# A minibinder on the helix-and-strand face of a receiver domain

The target is a response regulator receiver domain protein from Planctomycetes bacterium Pan216: MSHWILVVDHQPRSRHLLREELERDFHVVAPESGRAARRLLEDMIFDLAIIDMRLPDVNVPEWLDDIGDHTAFFALADEGELVSASHILLDALHYGAERVFEKNVPAHYILDSVRAYFESDCFADRQACRKVPMRFVQKHAACV

The starting design is a 71-residue minibinder: MSKGDKEKIKELIGLLEETVEHKSKGRKKEAREVMKKFLEKKEEYFGFDVEVARYMPRRYNAIALKKDREN

Structure prediction before any mutation:
Amino acid sequence: MSHWILVVDHQPRSRHLLREELERDFHVVAPESGRAARRLLEDMIFDLAIIDMRLPDVNVPEWLDDIGDHTAFFALADEGELVSASHILLDALHYGAERVFEKNVPAHYILDSVRAYFESDCFADRQACRKVPMRFVQKHAACV
Amino acid sequence: MSKGDKEKIKELIGLLEETVEHKSKGRKKEAREVMKKFLEKKEEYFGFDVEVARYMPRRYNAIALKKDREN
Repeated sequence: MSHWILVVDHQPRSRHLLREELERDFHVVAPESGRAARRLLEDMIFDLAIIDMRLPDVNVPEWLDDIGDHTAFFALADEGELVSASHILLDALHYGAERVFEKNVPAHYILDSVRAYFESDCFADRQACRKVPMRFVQKHAACV
Repeated sequence: MSKGDKEKIKELIGLLEETVEHKSKGRKKEAREVMKKFLEKKEEYFGFDVEVARYMPRRYNAIALKKDREN
């Protein structure tokens, strides 16, 4: 059984490396922008999203409040000079990220974490709940 | 690192462990509240300390991975 992963990273090199690593085990869709990723989540079901916290075209914190309830996600951030990746990643945990990574970690660390997550009880519980793409989720209907 | 700093780090790690426990049980609101407390305490105790800030996401992932493998 092969899971579907959305990789959201506007930087071509990091997006390519992560896609190649994950495609060993999983189906990967890796759009070039946050807006394209948002549209994909409206129309398709993913078992996990891996999202760069620093997307130039999307308000990521606002988007994550919606995603966290619908689609499990891991967060990535660069080790930046002006804004610490570490502080960005801690904020992502607050917004509901299941795991967080600096983008400079080897891609196989992320792959190992994805494998462990898909085998976890937490993932199994989410699968029992989530059935539809985001555009079909009613504002007052709850998958509880 | 001082003894007082070690106790503060231990407290912060405990909050990360609580966050993982709540997430593992689907308690999203509780996890978010514990993580808010973590952020407030980290800022109070260590402010802008880069090494403490870098340590905590790595520690969280280790706790979460261990929890995943126990189940």

The site spans a target helix bearing Ser86, His87, Leu89, Leu90, Leu93 and His94, a strand running from Arg99 to Glu102, and another helix bearing Ser113, Ala116 and Ser120. The binder's second helix lies against the first of these, while its third helix reaches across the whole site.

All structures and outcomes described here are computed, and none comes from a binding experiment. Each variant is compared with the parent sequence, meaning the best design up to that point. Replacements are always in the binder.

## Around the target's leucine-rich helix

Pro57Leu is predicted to stabilize the complex. The proline packs against the target's Ser86, Leu89 and Leu90, and leucine keeps these partners while also reaching Val100. The larger side chain plausibly fills this hydrophobic patch better, and it restores a backbone NH to the third helix. Elsewhere, the binder's Val50 meets the target's Ser84, although binder Arg58 loses its salt bridge to Glu102. Leu57 enters the parent sequence.

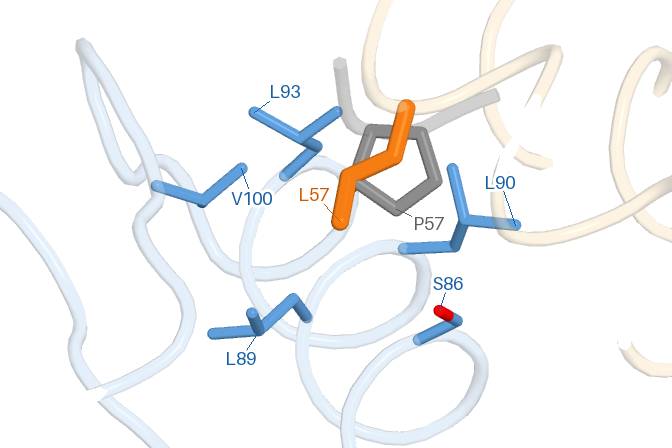
Pro57Leu beside the target's Ser86, Leu89, Leu90, Leu93 and Val100, with the old side chain in gray, the new one in orange and target residues in blue. Throughout, dashed lines are the polar contacts of just the one model drawn; the text counts only contacts that most of the models share.

Phe48Leu + Leu65Asp leaves the predicted stability about unchanged. Leucine at loop position 48 rests on the target's His87, as phenylalanine does. At position 65, a glancing contact with the target's Ala116 gives way to an equally marginal one with Arg99. The parent sequence stays as it is.

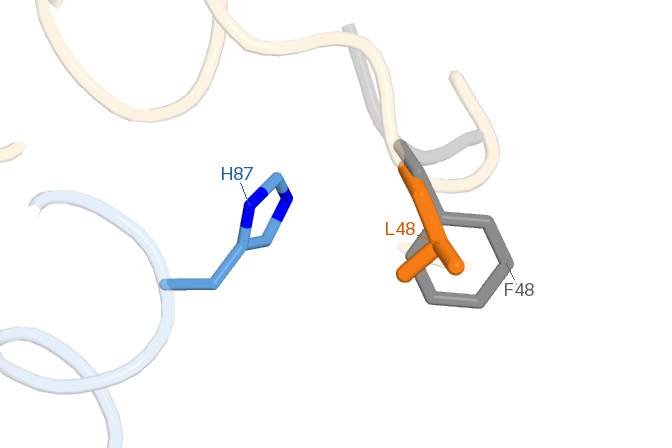
Phe48Leu with the target's His87.

Leu39Arg + Arg54Lys is disfavored by the calculation. Arg39 forms a salt bridge with the target's Asp91 but gives up the leucine's packing on Leu90 and His94. Arg54 pairs with the target's Glu79 and Glu102, whereas lysine only grazes them, perhaps because it lacks the reach and breadth of a guanidinium group. Either replacement could be responsible, and neither is kept.

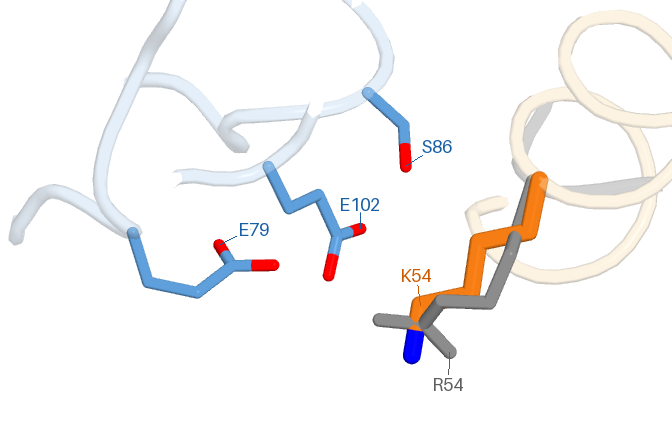
Arg54Lys with the target's Glu79, Ser86 and Glu102.

Leu39Phe + Leu65Phe gives a large predicted loss. Phe39 still touches the target's Leu90 but not His94, and the binder's Met35 also leaves Leu90. Phe65 packs against the target's Ala116, which leucine hardly reaches. Rigid rings may fit these spaces poorly, although the modest contact changes do not explain so large a loss.

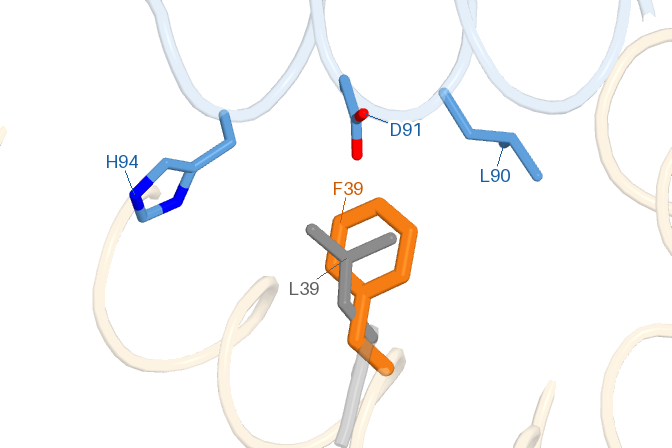
Leu39Phe with the target's Leu90, Asp91 and His94.

The calculation strongly disfavors Asp49Tyr + Ala53Tyr. In the parent sequence, Ala53 sits against the target's Ser86 and His87, and Asp49 just brushes His87. The variant cannot be placed reliably on the target, so its contacts are unknown. A tyrosine may simply be too large for the space that alanine occupies, but the two replacements cannot be separated.

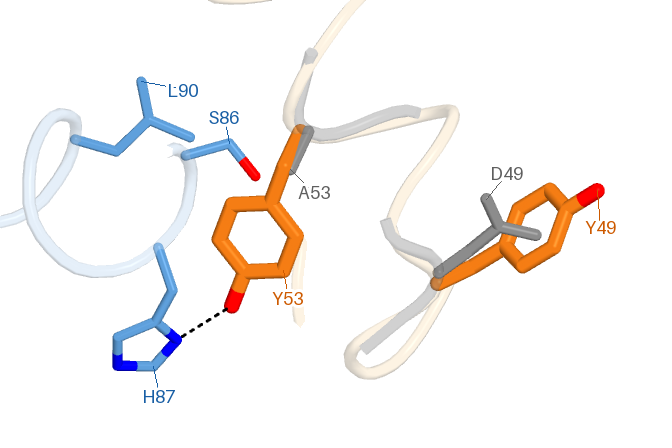
Ala53Tyr and Asp49Tyr with the target's Ser86, His87 and Leu90.

## The third helix at the target's Arg99 and Ala116

Leu65Asp on its own is predicted to destabilize the complex. The aspartate trades a faint contact with the target's Ala116 for a salt bridge to Arg99, and the binder's Ala64 gains a backbone hydrogen bond to that arginine. However, binder Lys23 loses a hydrogen bond to the target's Leu93 backbone, and binder Met35 leaves Leu90. The parent's Asp68 already pairs with Arg99, so a second carboxylate one turn away may compete with it. The replacement is not retained.

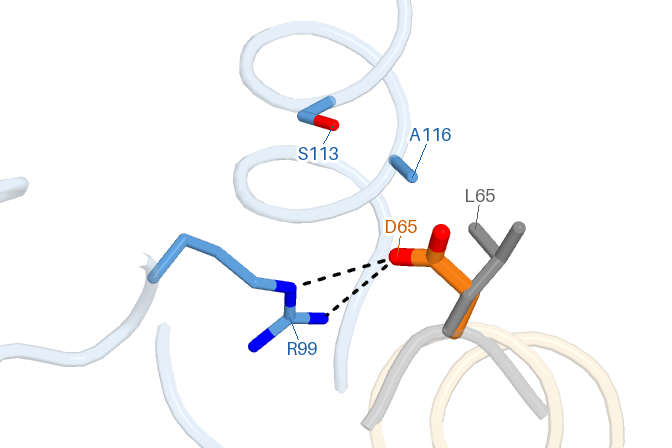
Leu65Asp with the target's Arg99, Ser113 and Ala116.

Leu65Asp + Asp68Ala is favored by the calculation. Asp65 now pairs with the target's Arg99, hydrogen-bonds to Ser113, and packs against Ser113 and Ala116. Ala68 gives up the old salt bridge to Arg99 and lies against Ala116 as well as Ser120.

Since this variant differs from the previous one only at position 68, the alanine is what turns a predicted loss into a gain. Removing the neighboring charge and bulk probably lets Asp65 settle between its polar partners. Both replacements join the parent sequence.

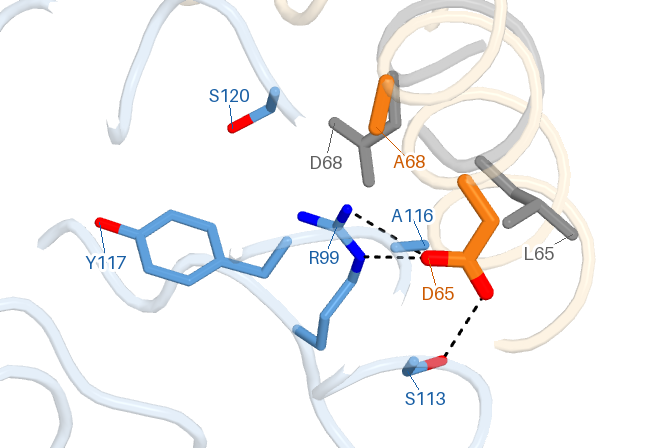
Asp68Ala and Leu65Asp with the target's Arg99, Ser113, Ala116, Tyr117 and Ser120.

Arg69Met + Asn71Arg brings a predicted loss. The binder's Arg69 forms a salt bridge with the target's Glu119 and a hydrogen bond to the Asp112 backbone, while methionine retains only the packing on Ala116. Arg71 adds a salt bridge to the target's Asp121 and a hydrogen bond to the Glu119 backbone. Contacts made by a chain's last, usually mobile residue may be poor compensation, and the pair is dropped.

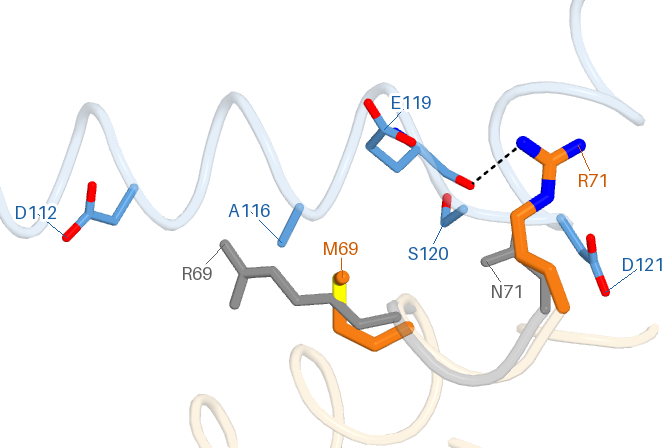
Asn71Arg and Arg69Met with the target's Asp112, Ala116, Glu119, Ser120 and Asp121.

## Side chains facing the target's His87, Leu93 and His94

Met35Phe + Phe48Leu is a predicted gain. Phe35 packs on the target's Leu93 and His94, just as methionine does, and Leu48 stays on His87. With the partners unchanged, the contacts offer no clear explanation. A flat ring at 35 may cover its partners more fully, but Leu48 could also contribute: on an earlier parent, Leu65Asp is neutral with it and disfavored without it. Both replacements are carried forward.

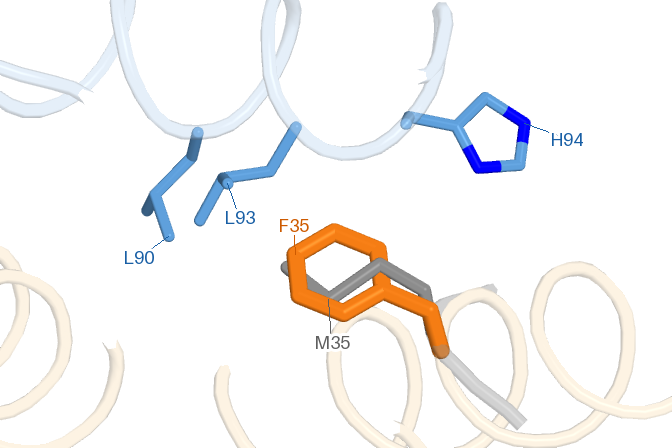
Met35Phe with the target's Leu90, Leu93 and His94.

Phe35Tyr + Tyr60Phe is predicted to stabilize the complex. Tyr35 preserves the packing on the target's Leu93 and His94 and adds a hydrogen bond to the Leu90 backbone. Phe60 remains against Leu93, a nonpolar contact that needs no hydroxyl. In effect, a hydroxyl moves to a position where it has a partner, which may outweigh the loss of the binder's Lys23 hydrogen bond to Ala97 and Lys28 salt bridge to the target's Asp69. The pair passes into the parent sequence, with the credit undivided.

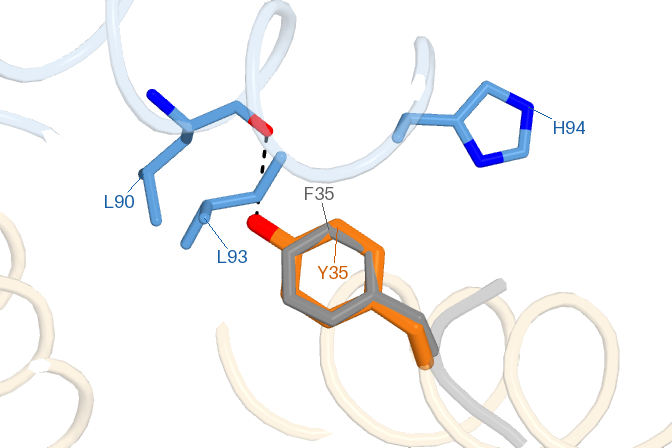
Phe35Tyr with the target's Leu90, Leu93 and His94.

## The rim of the interface

Arg54Glu + Arg69Lys is disfavored by the calculation. Glutamate replaces the salt bridges to the target's Glu79 and Glu102 with a close approach of like charges. Lys69 only skims the target's Ala116, on which arginine packs. Repulsion is the more obvious explanation, although both replacements weaken contacts, and the parent keeps both arginines.

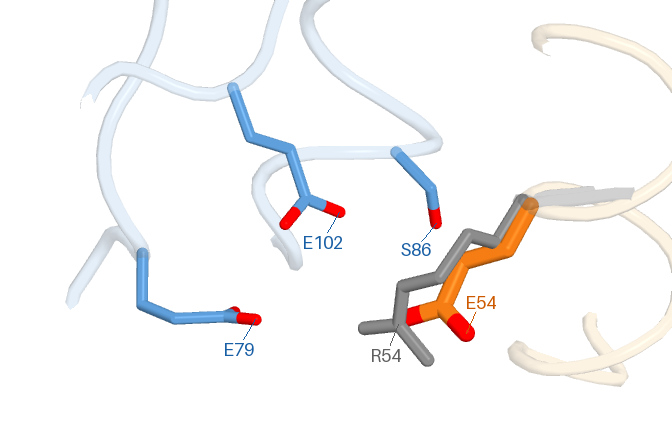
Arg54Glu with the target's Glu79, Ser86 and Glu102.

Asp49Tyr + Ala68Thr is predicted to destabilize the complex greatly. Tyr49 finds no lasting partner, where aspartate lightly touches the target's His87. Thr68 holds on to the target's Ser120 but loses Ala116, and its β-branched side chain is less suited to a helix than alanine. Both variants containing Tyr49 fare badly, so the loss cannot be assigned to threonine alone.

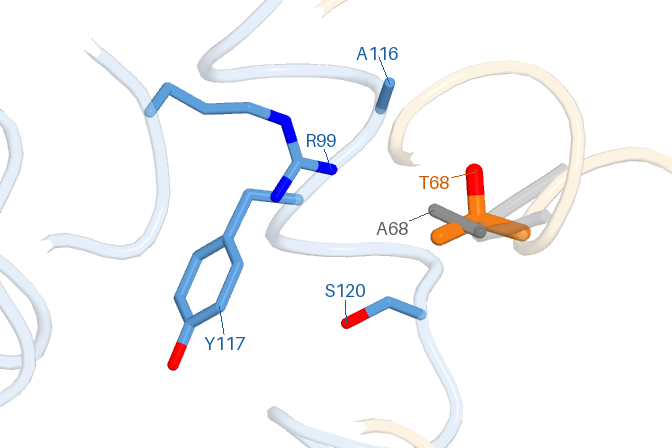
Ala68Thr with the target's Arg99, Ala116, Tyr117 and Ser120.

Gly26Ser + Leu48Pro yields neither a clear predicted gain nor a loss. Serine hydrogen-bonds to the target's Asp125 from a loop position that otherwise makes no steady contact, while proline loosens the packing on His87. These effects may cancel, or both may be minor at the exposed rim. The parent sequence is unchanged.

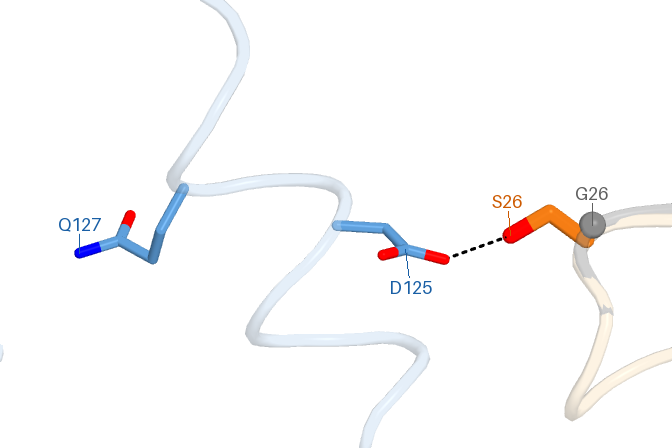
Gly26Ser with the target's Asp125 and Gln127.

## Along the target's strand and its flanking helices

The calculation heavily disfavors Tyr35Arg + Asn61Asp. No dependable binding pose emerges, so only the parent's contacts can guide interpretation. Arginine would put a charge where Tyr35 covers the target's Leu93 and His94. Asn61 packs on the target's Arg99 and hydrogen-bonds to the Val100 backbone, and aspartate, though similar in shape, lacks the amide's hydrogen-bond donor. Either change could undermine the interface.

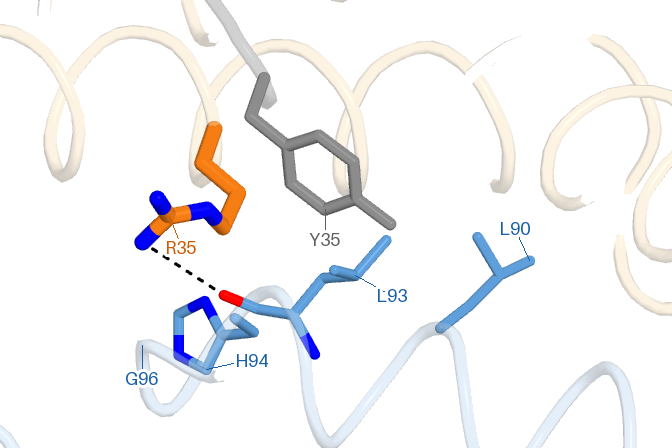
Tyr35Arg with the target's Leu90, Leu93, His94 and Gly96.

For Asn61Met + Arg69Met, the predicted loss is large. Met61 still packs against the target's Arg99 but loses the hydrogen bond to Val100, and Met69 no longer holds the target's Ala116. The binder's Lys23 also parts from Glu98. The result is consistent with the strand needing a polar partner at 61, although the second methionine prevents a firm attribution.

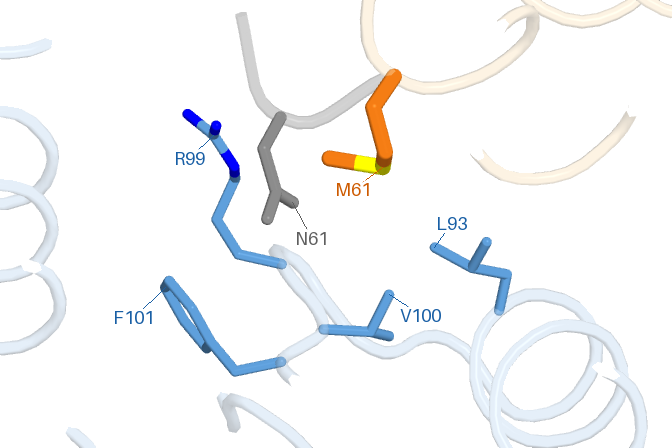
Asn61Met with the target's Leu93, Arg99, Val100 and Phe101.

Ala68Leu is predicted to destabilize the complex severely. Despite its larger surface, leucine touches only the target's Ser120, whereas alanine also reaches Ala116. Across the interface, the binder's Arg32 loses its packing on His94. This single replacement suggests that the two helices approach too closely here for a larger side chain, which fits the loss with threonine and the gain when alanine replaces aspartate.

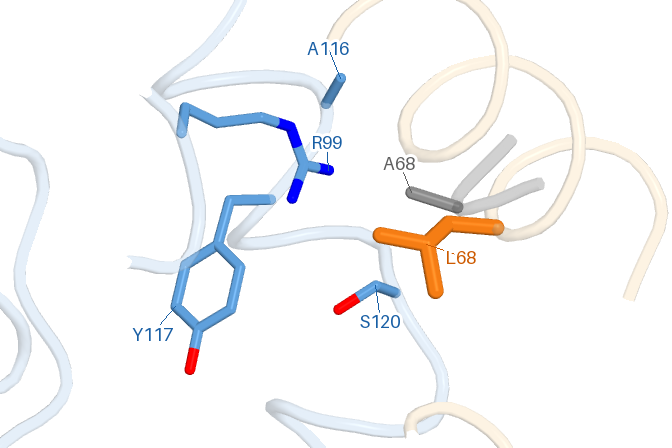
Ala68Leu with the target's Arg99, Ala116, Tyr117 and Ser120.

Lys23Ile + Ala64Tyr is strongly disfavored by the calculation. Isoleucine forfeits the salt bridge to the target's Glu98 and finds no other stable contact. Tyr64 packs on the target's Arg99 but lacks the backbone hydrogen bond that Ala64 makes to it. The binder shifts on the target, with its Phe38 leaving Leu90 and its Asn61 no longer packing on Arg99. The bulky ring may pry the helix away from the strand, and the lost charge pair may add to the cost.

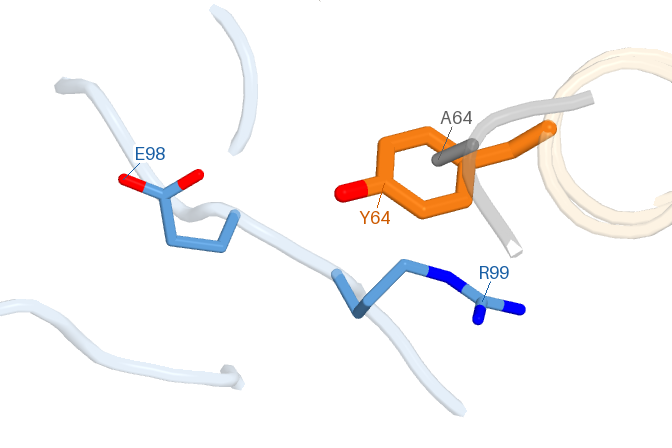
Ala64Tyr with the target's Glu98 and Arg99.

Phe60Tyr + Asp65Glu produces a large predicted loss. Tyr60 packs on the target's Leu93, as phenylalanine does. Glu65, however, keeps none of the aspartate's contacts with the target's Arg99, Ser113 and Ala116. Because earlier parents accommodate Tyr60, glutamate is the likelier cause: its extra methylene may carry the carboxylate past the spot where those partners meet.

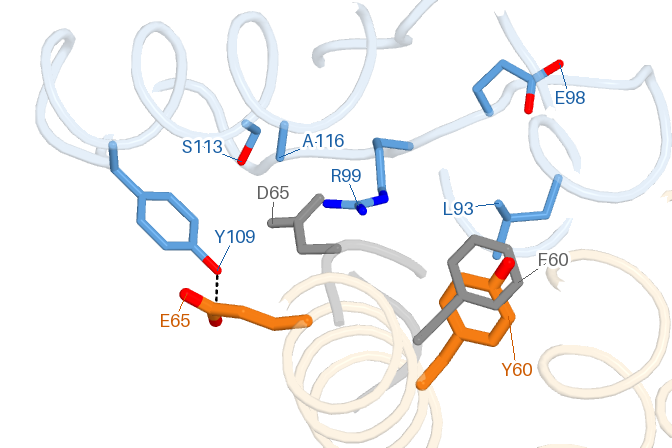
Asp65Glu and Phe60Tyr with the target's Leu93, Glu98, Arg99, Tyr109, Ser113 and Ala116.

Lys23Gln + Asp65Gln is predicted to destabilize the complex markedly. The modelled placement is too uncertain for new contacts to be read. Both replacements remove a charge that the parent uses, Lys23 toward the target's Glu98 and Asp65 toward its Arg99. Glutamine can form hydrogen bonds but not salt bridges, and at 65 it also shares glutamate's extra length.

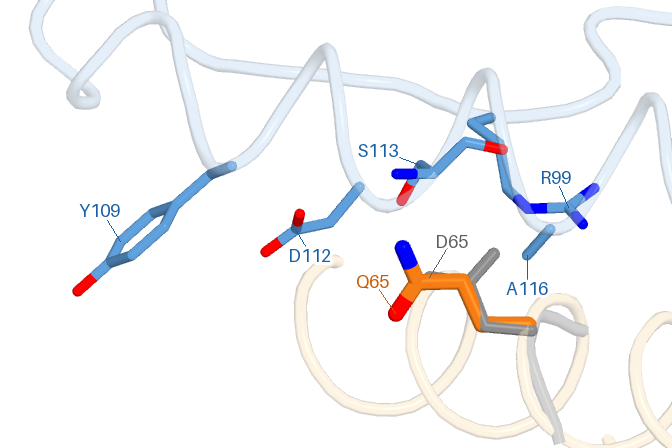
Asp65Gln, with the variant laid onto the parent's pose, beside the target's Arg99, Tyr109, Asp112, Ser113 and Ala116.

## The interface as a whole

The best design carries Met35Tyr + Phe48Leu + Pro57Leu + Tyr60Phe + Leu65Asp + Asp68Ala. The calculation favors it strongly over the starting design and models its interface with confidence.

Its sequence is: MSKGDKEKIKELIGLLEETVEHKSKGRKKEAREVYKKFLEKKEEYFGLDVEVARYMLRRFNAIADKKAREN

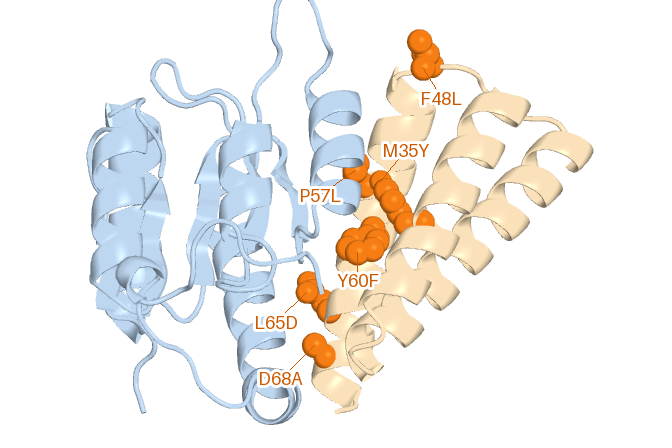
The final complex, with the target in pale blue, the binder in pale orange and the side chains that differ from the start as orange spheres.

The predictions favor a hydrophobic cover over the target's Leu89, Leu90, Leu93 and Val100. The binder's Leu57 is the best-isolated contributor, supported by Phe38, Leu39 and Phe60. Position 35 is well served by tyrosine, which combines ring packing with a hydrogen bond to the target's backbone. Variants that put a charge at 35 or 39, or a ring at 39, are disfavored, though each carries a second replacement.

Along the target's strand and the helix beyond it, the predictions favor short side chains: Asn61 for the Val100 backbone, Ala64 against Arg99, Asp65 between Arg99 and Ser113, and Ala68 against Ala116 and Ser120. Asp65 is favored when Ala68 accompanies it, so the two are best treated as a unit. At the rim, the favored designs keep the binder's Arg54 facing Glu79 and Glu102, its Lys23 near Glu98, and its Arg69 on Ala116, while loop position 48 appears more tolerant.

The calculations argue against added bulk at 68 and probably at 53 and 64, tyrosine at 49, a longer side chain at 65, acids at both 65 and 68, and a negative charge at 54. An added salt bridge or a larger hydrophobic group does not by itself bring a predicted gain, since each must fit without disturbing the contacts around it.